The target was the J domain of Escherichia coli curved DNA-binding protein: DYYAIMGVKPTDDLKTIKTAYRRLARKYHPDVSKEPDAEARFKEVAEAWEVLSDEQRRAEYDQMW

The starting binder was an antibody Fv: VH: QVQLVQSGAEVKKPGSSVKVSCKASGGSFFEYAIHWVRQAPGQGLEWMGGILSLLDATDYNQRFKGRVTITADESTSTAYMELSSLRSEDTAVYYCARVLSFYSSSSGLAYWGQGTLVTVSS VL: DIVMTQTPLSLSVTPGQPASISCRSSQSLLDSSGKNILHWYLQKPGQSPQLLIYFASNRASGVPDRFSGSGSGTDFTLKISRVEAEDVGVYYCMQLDKYSGTFGQGTKLEIK

Predicted structure:
């Protein structure tokens, strides 16, 4: 569930989702992260963002649930 | 197919500033580091600095002593490099380049702009 | 300050013969994950640089398999198994850490 991975609601707008993405990137991005599982976690977050940040891909995702 | 298109050539006087733009298409701009590299006539490549918009991170080659400012506008997918207090030795072709992977700002510079000639002369 | 030293600075090669370019860094480029943060570029006459090899040994997309990179730590080598006319240009090694970037001086390859 991409919304759960991002820590946002399915009803949240792109601005809210982008803010969440920046927050997660500051925690998990390999350039800056001190977390032991950072790369794996950031890959999940980045995949969710790639779908949810595109209007068409997000709509297709929502349709599938 | 990532493309980086830079602004056109400029002629500047010593002491002035120049701002070169670099517009990205064909992929997410926000998540990939953009680096600036210059090349004086007949010389090698010199790294100037870079920006990663996702993290609001910038870094600069110390050799420019605070004369370089790198910024980005996410809404237009455009990065900018501004070099102030221009000198004749700043005459060079200025390139922007995007890293290969957004997982690492240290991945290689995979996509390059066409270059922007900046000529500094009185 | 990392110093990147390329040898030779100029190379003249008969078509079909191999070529080898060395790059040495003043500090180890091996990061904590075991990757060598060292990249190779070719700048053909009149063109922007292009990525050939990343992380010391990985060939970039579209780069012919006659190009290979090797080395670790402080000593790196770019090899061209059979030089072709289109390989003419200047070759650069580059250390690129997220907070520091340094190119070698470049190696000009010409056809003899």
């Amino acid at each position: 569930d991409y919304y759960a991975i991002m820590g946002v609601k399915p009803t949240d707008d792109l601005k809210t989702i982008k803010t969440a993405y920046r927050r997660l990137a500051r925690k998990y991005h390999p350039d800056v992260s001190k977390e032991p599982d950072a790369e794996a976690r950031f890959k999940e977050v980045a995949e969710a963002w790639e779908v949810l940040s595109d209007e068409q891909r997000r709509a297709e995702y929502d349709q599938m649930w | 197919q990532v493309q980086l298109v830079q602004s056109g050539a400029e002629v500047k006087k010593p002491g002035s500033s120049v701002k070169v733009s670099c517009k990205a298409s064909g992929g997410s701009f926000f998540e990939y580091a953009i680096h600036w590299v210059r090349q004086a006539p007949g010389q090698g490549l010199e790294w100037m600095g870079g920006i990663l918009s996702l993290l609001d991170a910038t870094d600069y080659n110390q050799r420019f002593k605070g004369r370089v400012t790198i910024t980005a506008d996410e809404s237009t997918s455009t990065a900018y490099m501004e070099l102030s207090s221009l000198r004749s030795e700043d005459t060079a072709v200025y390139y922007c380049a995007r890293v290969l992977s957004f997982y690492s700002s240290s991945s290689g510079l995979a996509y390059w702009g066409q270059g922007t000639l900046v000529t500094v002369s009185s | 300050d990392i110093v990147m030293t390329q040898t030779p600075l100029s190379l003249s090669v008969t078509p079909g013969q191999p070529a080898s370019i060395s790059c040495r860094s003043s500090q180890s480029l091996l990061d904590s994950s075991g990757k060598n943060i060292l990249h190779w570029y070719l700048q053909k006459p009149g063109q922007s640089p292009q990525l050939l090899i990343y992380f010391a040994s990985n060939r970039a997309s579209g780069v012919p398999d006659r190009f290979s990179g090797s080395g670790s730590g402080t000593d790196f080598t770019l090899k061209i198994s059979r030089v072709e006319a289109e390989d003419v240009g200047v070759y650069y090694c580059m250390q690129l850490d997220k907070y520091s970037g340094t190119f070698g001086q470049g190696t000009k390859l010409e056809i003899k």

The site comprised the target's helical residues Lys18, Tyr21, Arg22, Ala25, Arg26, Glu39, Phe42, Lys43, Ala46 and Trp49, and a loop from His29 to Val32. Target residues carry no prefix here, while H: and L: mark the antibody's heavy and light chains, each numbered sequentially. All structures and effects on binding came from computer prediction, not laboratory measurement.

Round 1 tried H:Leu55→His on the starting design, the first parent sequence. The leucine lay against Ala25, Arg26, His29 and Val32. Given this mutation, the variant was expected to fall far short of the parent sequence in binding. No reliable pose emerged, but a polar ring may have suited this largely nonpolar patch poorly.

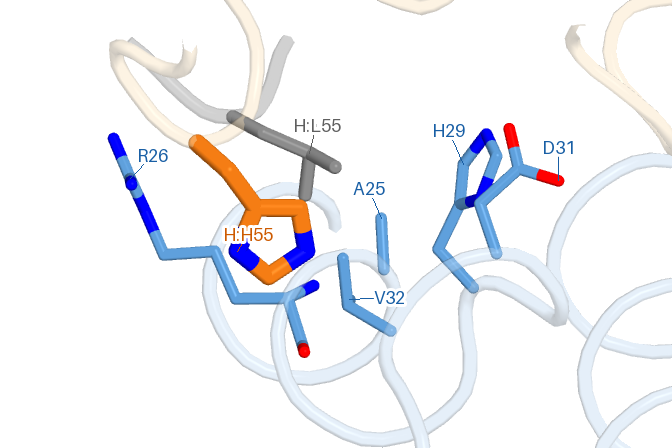
H:Leu55→His near Ala25, Arg26, His29 and Val32, with the old side chain gray, the new one orange and target residues blue. Only one of the repeated predictions is pictured each time, with dashes for its possible hydrogen bonds; a bond that most other predictions lack is treated as absent in the text.

Round 2 combined H:Phe102→Pro + H:Tyr103→Leu + L:Asn36→Pro. The phenylalanine touched Phe42 and Ala46 and made a backbone hydrogen bond to His29, the tyrosine touched Phe42 and Lys43, and the asparagine had no lasting contact. The short version: likely no change in binding, so the parent sequence stayed. Proline kept only the backbone bond, while leucine added Glu39, so losses and gains may have cancelled.

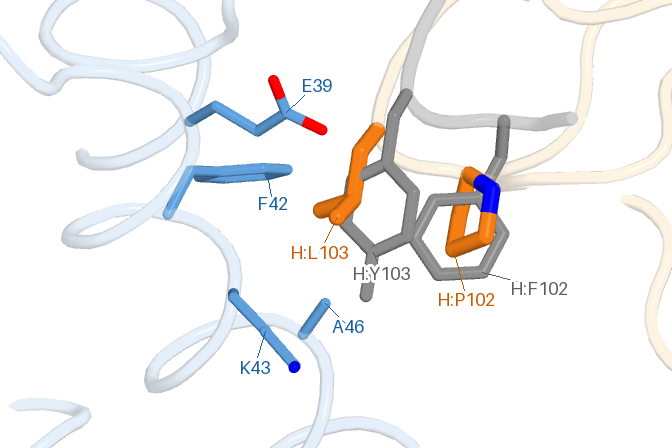
H:Phe102→Pro + H:Tyr103→Leu with Glu39, Phe42, Lys43 and Ala46.

Round 3 introduced H:Phe30→Tyr + H:Leu54→Phe + H:Leu55→Asn. H:Phe30 rested on Lys18, Tyr21, Arg22 and Trp49, H:Leu54 on Tyr21, Arg22, Ala25 and Phe42, and H:Leu55 on the adjoining patch. For predicted binding, the combination was very harmful. The antibody could not be placed with confidence, leaving no contacts to explain the loss.

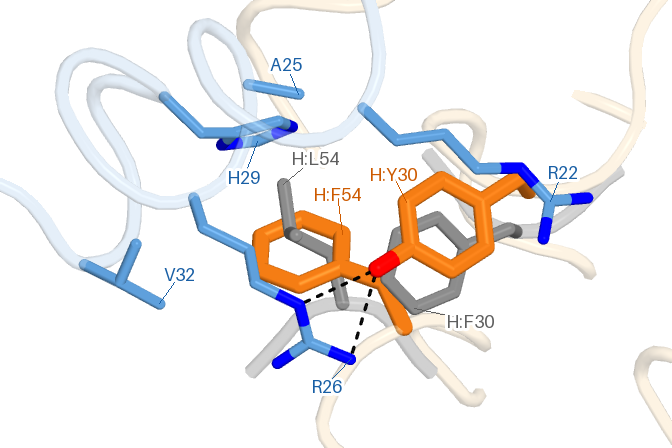
H:Phe30→Tyr + H:Leu54→Phe near Arg22, Ala25, Arg26 and His29, with the old binder superimposed on the new pose.

Round 4 made H:Phe30→Glu, removing the CDR-H1 ring from Lys18, Tyr21, Arg22 and Trp49. With this mutation in the binder, predicted affinity fell. Glutamate touched and hydrogen-bonded to Trp49 but left the other three. Despite the positive charges nearby, broad nonpolar coverage seemed more useful here than an acid.

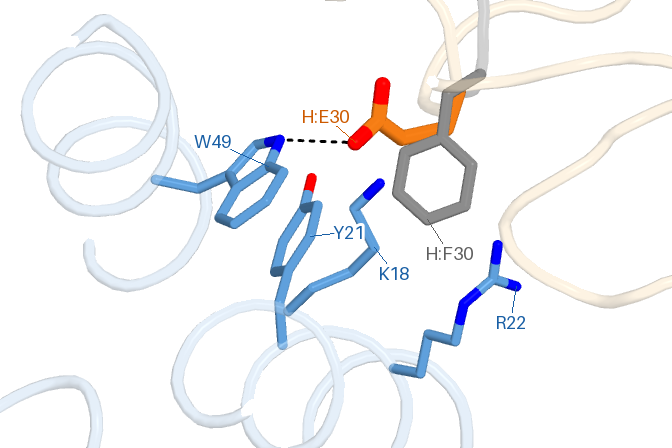
H:Phe30→Glu among Lys18, Tyr21, Arg22 and Trp49.

Round 5 tested H:Tyr103→Asp + H:Ser105→Asn + L:Tyr99→Met. H:Tyr103 leaned on Phe42 and Lys43, the serine bonded to Asp31 through both backbone and side chain, and L:Tyr99 grazed Asp31. A binder carrying all three was predicted to lose affinity. Aspartate gave up Lys43, asparagine kept only the backbone bond, and methionine made no stable contact. Any of these losses could have contributed.

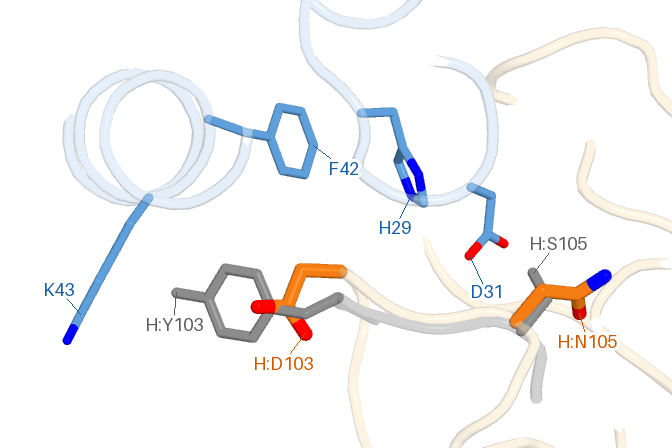
H:Tyr103→Asp + H:Ser105→Asn with His29, Asp31, Phe42 and Lys43.

Round 6 brought in H:Ser53→Ala + H:Leu55→Lys + L:Lys98→Tyr. The serine had a backbone hydrogen bond to Arg22, the leucine filled the patch around Ala25 and Val32, and the lysine touched Asp31. Modelled binding trailed that of the parent sequence by a wide margin. No dependable pose was found. Burying a charge at H:55 was a plausible cause, though not an isolated one.

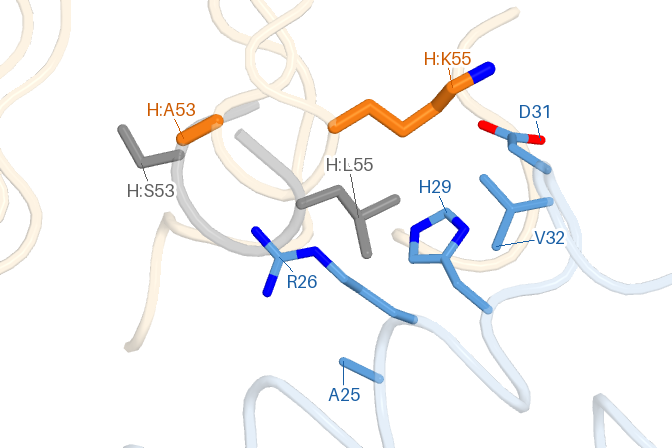
H:Ser53→Ala + H:Leu55→Lys near Ala25, Arg26, His29 and Val32.

Round 7 took H:Tyr103→Leu alone, replacing the CDR-H3 ring that met Phe42 and Lys43. Given this mutation, the variant was expected to surpass the parent sequence in binding, and it became the new parent. Leucine kept both contacts and added Glu39, so its branched shape probably fitted this helix better than a flat ring. Its companions in round 2 had apparently masked the benefit.

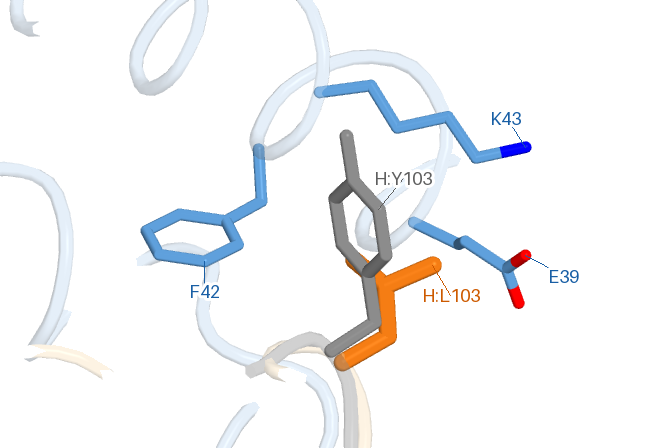
H:Tyr103→Leu against Glu39, Phe42 and Lys43.

Round 8 tried H:Phe102→Trp, enlarging the ring over Phe42 and Ala46. In short: likely worse binding. Tryptophan retained the old contacts and added Lys43, but H:Leu103 lost Phe42 and H:Leu54 lost its packing against Arg22. The extra bulk may have gained its contact by unsettling other residues.

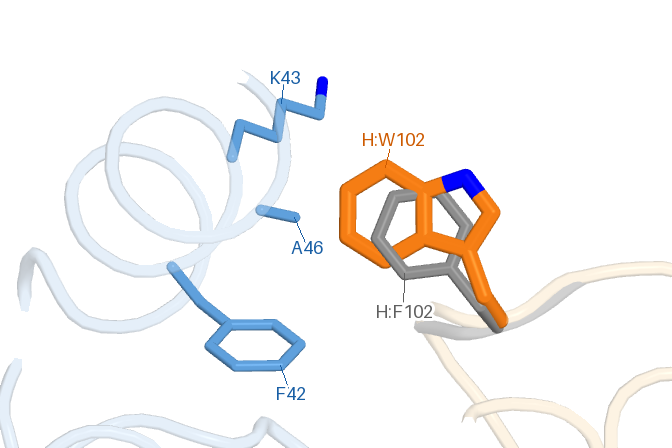
H:Phe102→Trp beside Phe42, Lys43 and Ala46.

Round 9 combined H:Phe30→Trp + H:Leu54→Met + H:Leu103→Tyr. The first two positions shared Tyr21 and Arg22, while H:Leu103 spanned Glu39, Phe42 and Lys43. For computed binding, the set was harmful. Tryptophan kept the phenylalanine's partners, but methionine no longer packed against Arg22, tyrosine lost Glu39, and the H:Asp56 salt bridge to Arg22 disappeared. Undoing round 7 probably explained part of the decline.

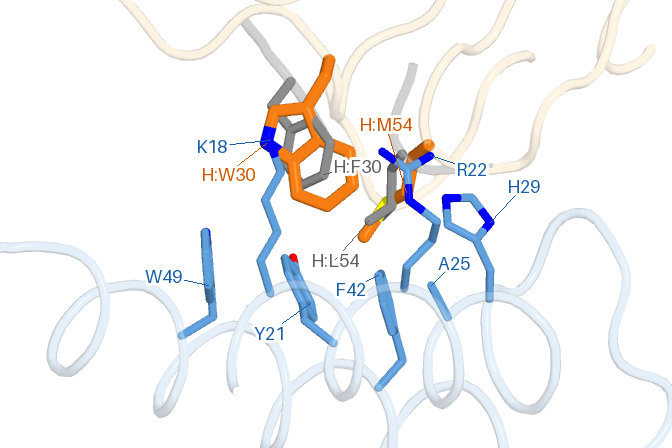
H:Phe30→Trp + H:Leu54→Met with Lys18, Tyr21, Arg22, Phe42 and Trp49.

Round 10 made H:Glu31→Phe, where the CDR-H1 glutamate touched and hydrogen-bonded to Tyr21. When this went into the binder, predicted affinity fell steeply. The ring reached Tyr21, Trp49 and Glu50 but could not form the hydrogen bond, and H:Leu54, H:Glu74 and H:Leu103 each lost a contact. A large nonpolar group here may have shifted the wider interface.

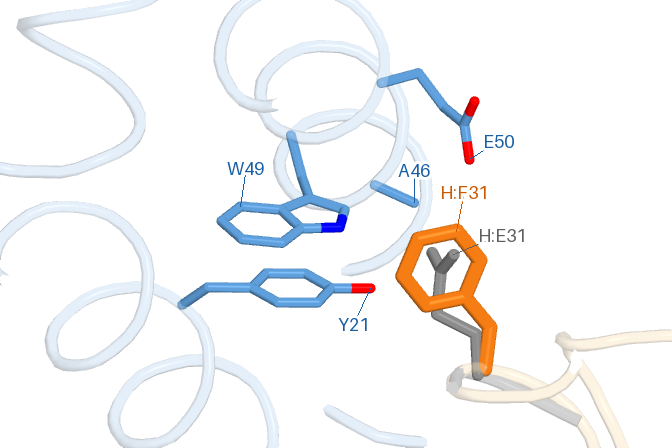
H:Glu31→Phe near Tyr21, Ala46, Trp49 and Glu50.

Round 11 tested H:Glu31→Asn + H:Asp56→Glu + H:Phe102→Pro. The old residues respectively bonded to Tyr21, formed salt bridges with Arg22 and Arg26, and covered Phe42 and Ala46. A binder carrying these mutations was expected to have lower affinity. Asparagine preserved the Tyr21 bond and added one to Glu50, but glutamate bridged only to Arg26. Both H:102 and H:Leu54 came off Phe42, which may have outweighed the new polar contacts.

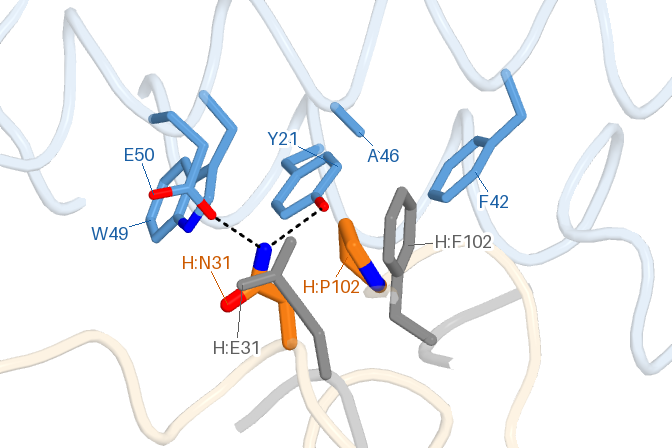
H:Glu31→Asn + H:Phe102→Pro with Tyr21, Phe42, Ala46, Trp49 and Glu50.

Round 12 changed CDR-H2 with H:Leu54→Tyr + H:Leu55→Glu + H:Asp56→Thr. The leucines flanked Ala25, and the aspartate paired with Arg22 and Arg26. Predicted binding lagged far behind that of the parent sequence. Tyrosine missed Phe42, glutamate bridged to Arg26 but left Ala25, His29 and Val32, and threonine held nothing consistently. The new salt bridge seemed a poor exchange for the lost packing and charge pairing.

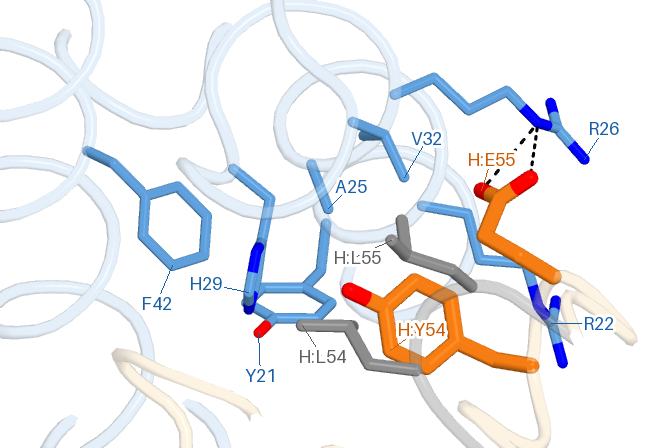
H:Leu54→Tyr + H:Leu55→Glu among Tyr21, Arg22, Ala25, Arg26, Val32 and Phe42.

Round 13 introduced H:Glu31→Met + H:Phe102→Pro + H:Leu103→Tyr, replacing the hydrogen-bond partner of Tyr21 and both CDR-H3 residues on Phe42. Given these mutations, the variant was expected to fall short of the parent sequence in binding. Methionine traded Tyr21 for Trp49 and Glu50, proline kept just its backbone bond, and tyrosine traded Glu39 for Pro30. The cost could have been shared among them.

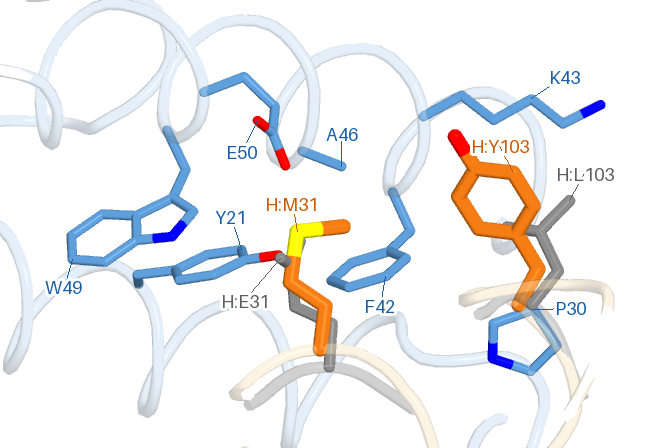
H:Glu31→Met + H:Leu103→Tyr with Tyr21, Pro30, Phe42, Lys43, Trp49 and Glu50.

Round 14 tried H:Glu31→Ser + H:Asp56→Glu + L:Asn58→Thr. The glutamate bonded to Tyr21, the aspartate bridged to Arg22 and Arg26, and the asparagine had no regular target partner. The short version: likely slightly better binding, and all three passed into the parent sequence. Serine kept the Tyr21 bond with less bulk, while the longer H:Glu56 held both bridges and also lay against Arg22. Elsewhere, H:Ser28 gained a bond to Glu50, though H:Glu74 lost Arg22 and H:Leu103 lost Phe42. Preserving polar contacts with a different reach may have helped, but no single mutation could be credited.

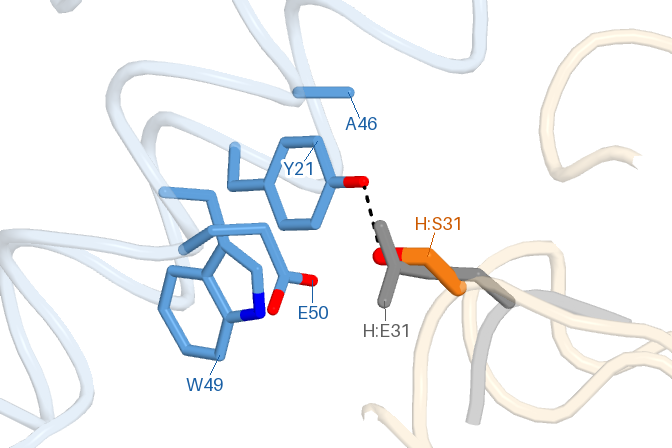
H:Glu31→Ser near Tyr21, Ala46, Trp49 and Glu50.

Round 15 combined H:Leu54→Tyr + H:Leu103→His + L:Lys98→Thr. H:Leu54 sat against Tyr21, Ala25 and Phe42, H:Leu103 against Glu39 and Lys43, and the lysine against Asp31. For predicted binding, the set was severely harmful, and the pose was too uncertain to interpret. As in rounds 3 and 12, a ring at H:54 accompanied a large loss, suggesting limited room, although it was never tested alone.

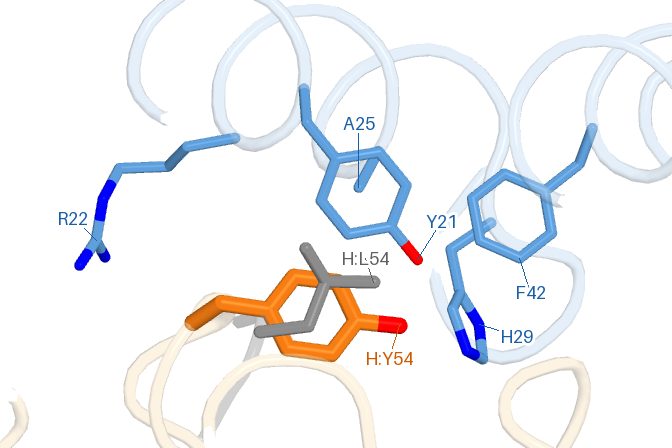
H:Leu54→Tyr among Tyr21, Arg22, Ala25, His29 and Phe42.

Round 16 made H:Glu56→Asp + H:Phe102→Pro + H:Leu103→Tyr. The glutamate engaged both arginines, the phenylalanine now covered Phe42, Lys43 and Ala46, and the leucine met Glu39 and Lys43. With these in the binder, computed affinity fell. Aspartate kept both bridges and tyrosine added Pro30 and Phe42, but proline packed only against Ala46, and H:Glu74 lost Lys18. Thinner packing at H:102 may have contributed, as may either reversion.

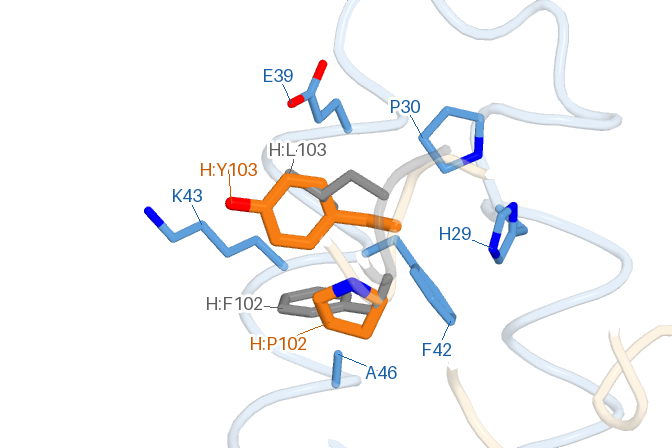
H:Phe102→Pro + H:Leu103→Tyr with His29, Pro30, Glu39, Phe42, Lys43 and Ala46.

Round 17 tested H:Phe29→Leu + H:Phe102→Val + L:Asp97→Tyr. Only H:Phe102 had persistent contacts, with Phe42, Lys43, Ala46 and, by a backbone bond, His29. A binder carrying the three was predicted to gain slightly in affinity, and it became the parent sequence. Valine retained His29 and Phe42, the latter a contact proline never made. The other two new residues formed no stable target contacts, so the interface did not explain the gain.

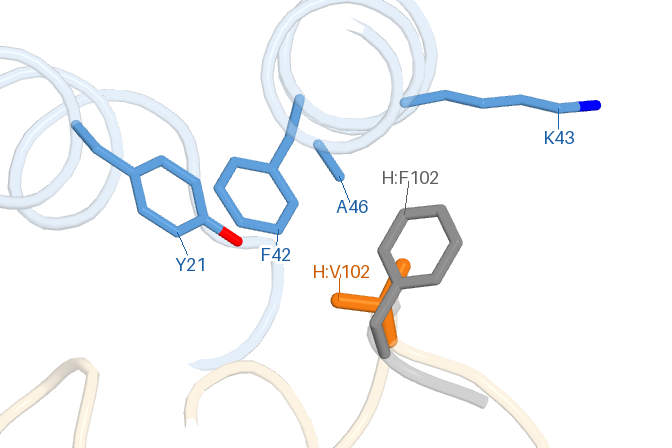
H:Phe102→Val beside Tyr21, Phe42, Lys43 and Ala46.

Round 18 tried H:Leu55→Asp at the patch formed by Ala25, Arg26, His29 and Val32. Modelled binding trailed far behind that of the parent sequence. Aspartate found no lasting partner, while H:Leu52 lost His29, H:Leu54 lost Phe42 and H:Glu56 lost Arg26. Every polar or charged replacement here had accompanied a large loss, suggesting that this leucine anchored CDR-H2.

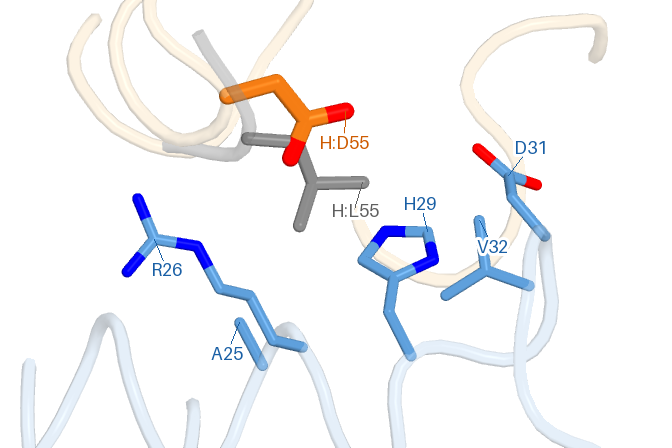
H:Leu55→Asp near Ala25, Arg26, His29, Asp31 and Val32.

The best design came from round 17 and was predicted to bind far better than the start. It carried H:Phe29→Leu + H:Glu31→Ser + H:Asp56→Glu + H:Phe102→Val + H:Tyr103→Leu + L:Asn58→Thr + L:Asp97→Tyr.

Its sequence was: VH: QVQLVQSGAEVKKPGSSVKVSCKASGGSLFSYAIHWVRQAPGQGLEWMGGILSLLEATDYNQRFKGRVTITADESTSTAYMELSSLRSEDTAVYYCARVLSVLSSSSGLAYWGQGTLVTVSS VL: DIVMTQTPLSLSVTPGQPASISCRSSQSLLDSSGKNILHWYLQKPGQSPQLLIYFASTRASGVPDRFSGSGSGTDFTLKISRVEAEDVGVYYCMQLYKYSGTFGQGTKLEIK

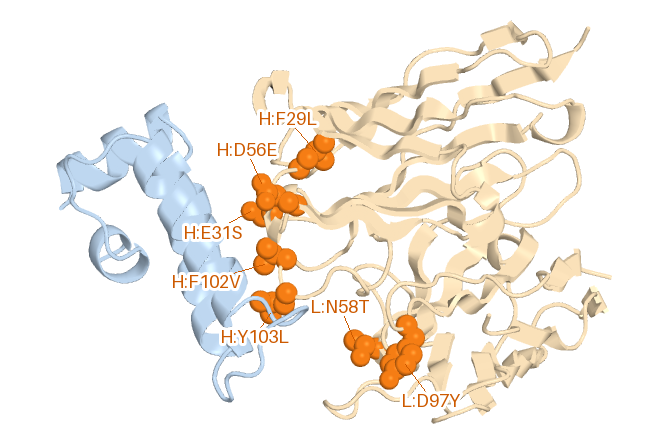
The final complex, with the target pale blue, the binder pale orange and side chains that differ from the start as orange spheres.

Against this target, the predictions favored a nonpolar heavy-chain core: a phenylalanine at H:30 against Lys18, Tyr21, Arg22 and Trp49, and leucines at H:54 and H:55 around Ala25. In CDR-H3 they preferred leucine to tyrosine at H:103, along Glu39, Phe42 and Lys43, and accepted valine or phenylalanine at H:102 on Phe42. Around this core, the favored designs kept a hydrogen-bonding side chain at H:31 for Tyr21, an acid at H:56 for Arg22 and Arg26, the framework's H:Glu74 for Lys18, and H:Ser105 for Asp31.

Single mutations argued against histidine or aspartate at H:55, glutamate at H:30, phenylalanine at H:31 and tryptophan at H:102. Combinations also cast doubt on rings at H:54 and proline at H:102. Overall, the predictions favored side chains that fitted their own patch and left the core packed over larger ones that merely touched more of the target.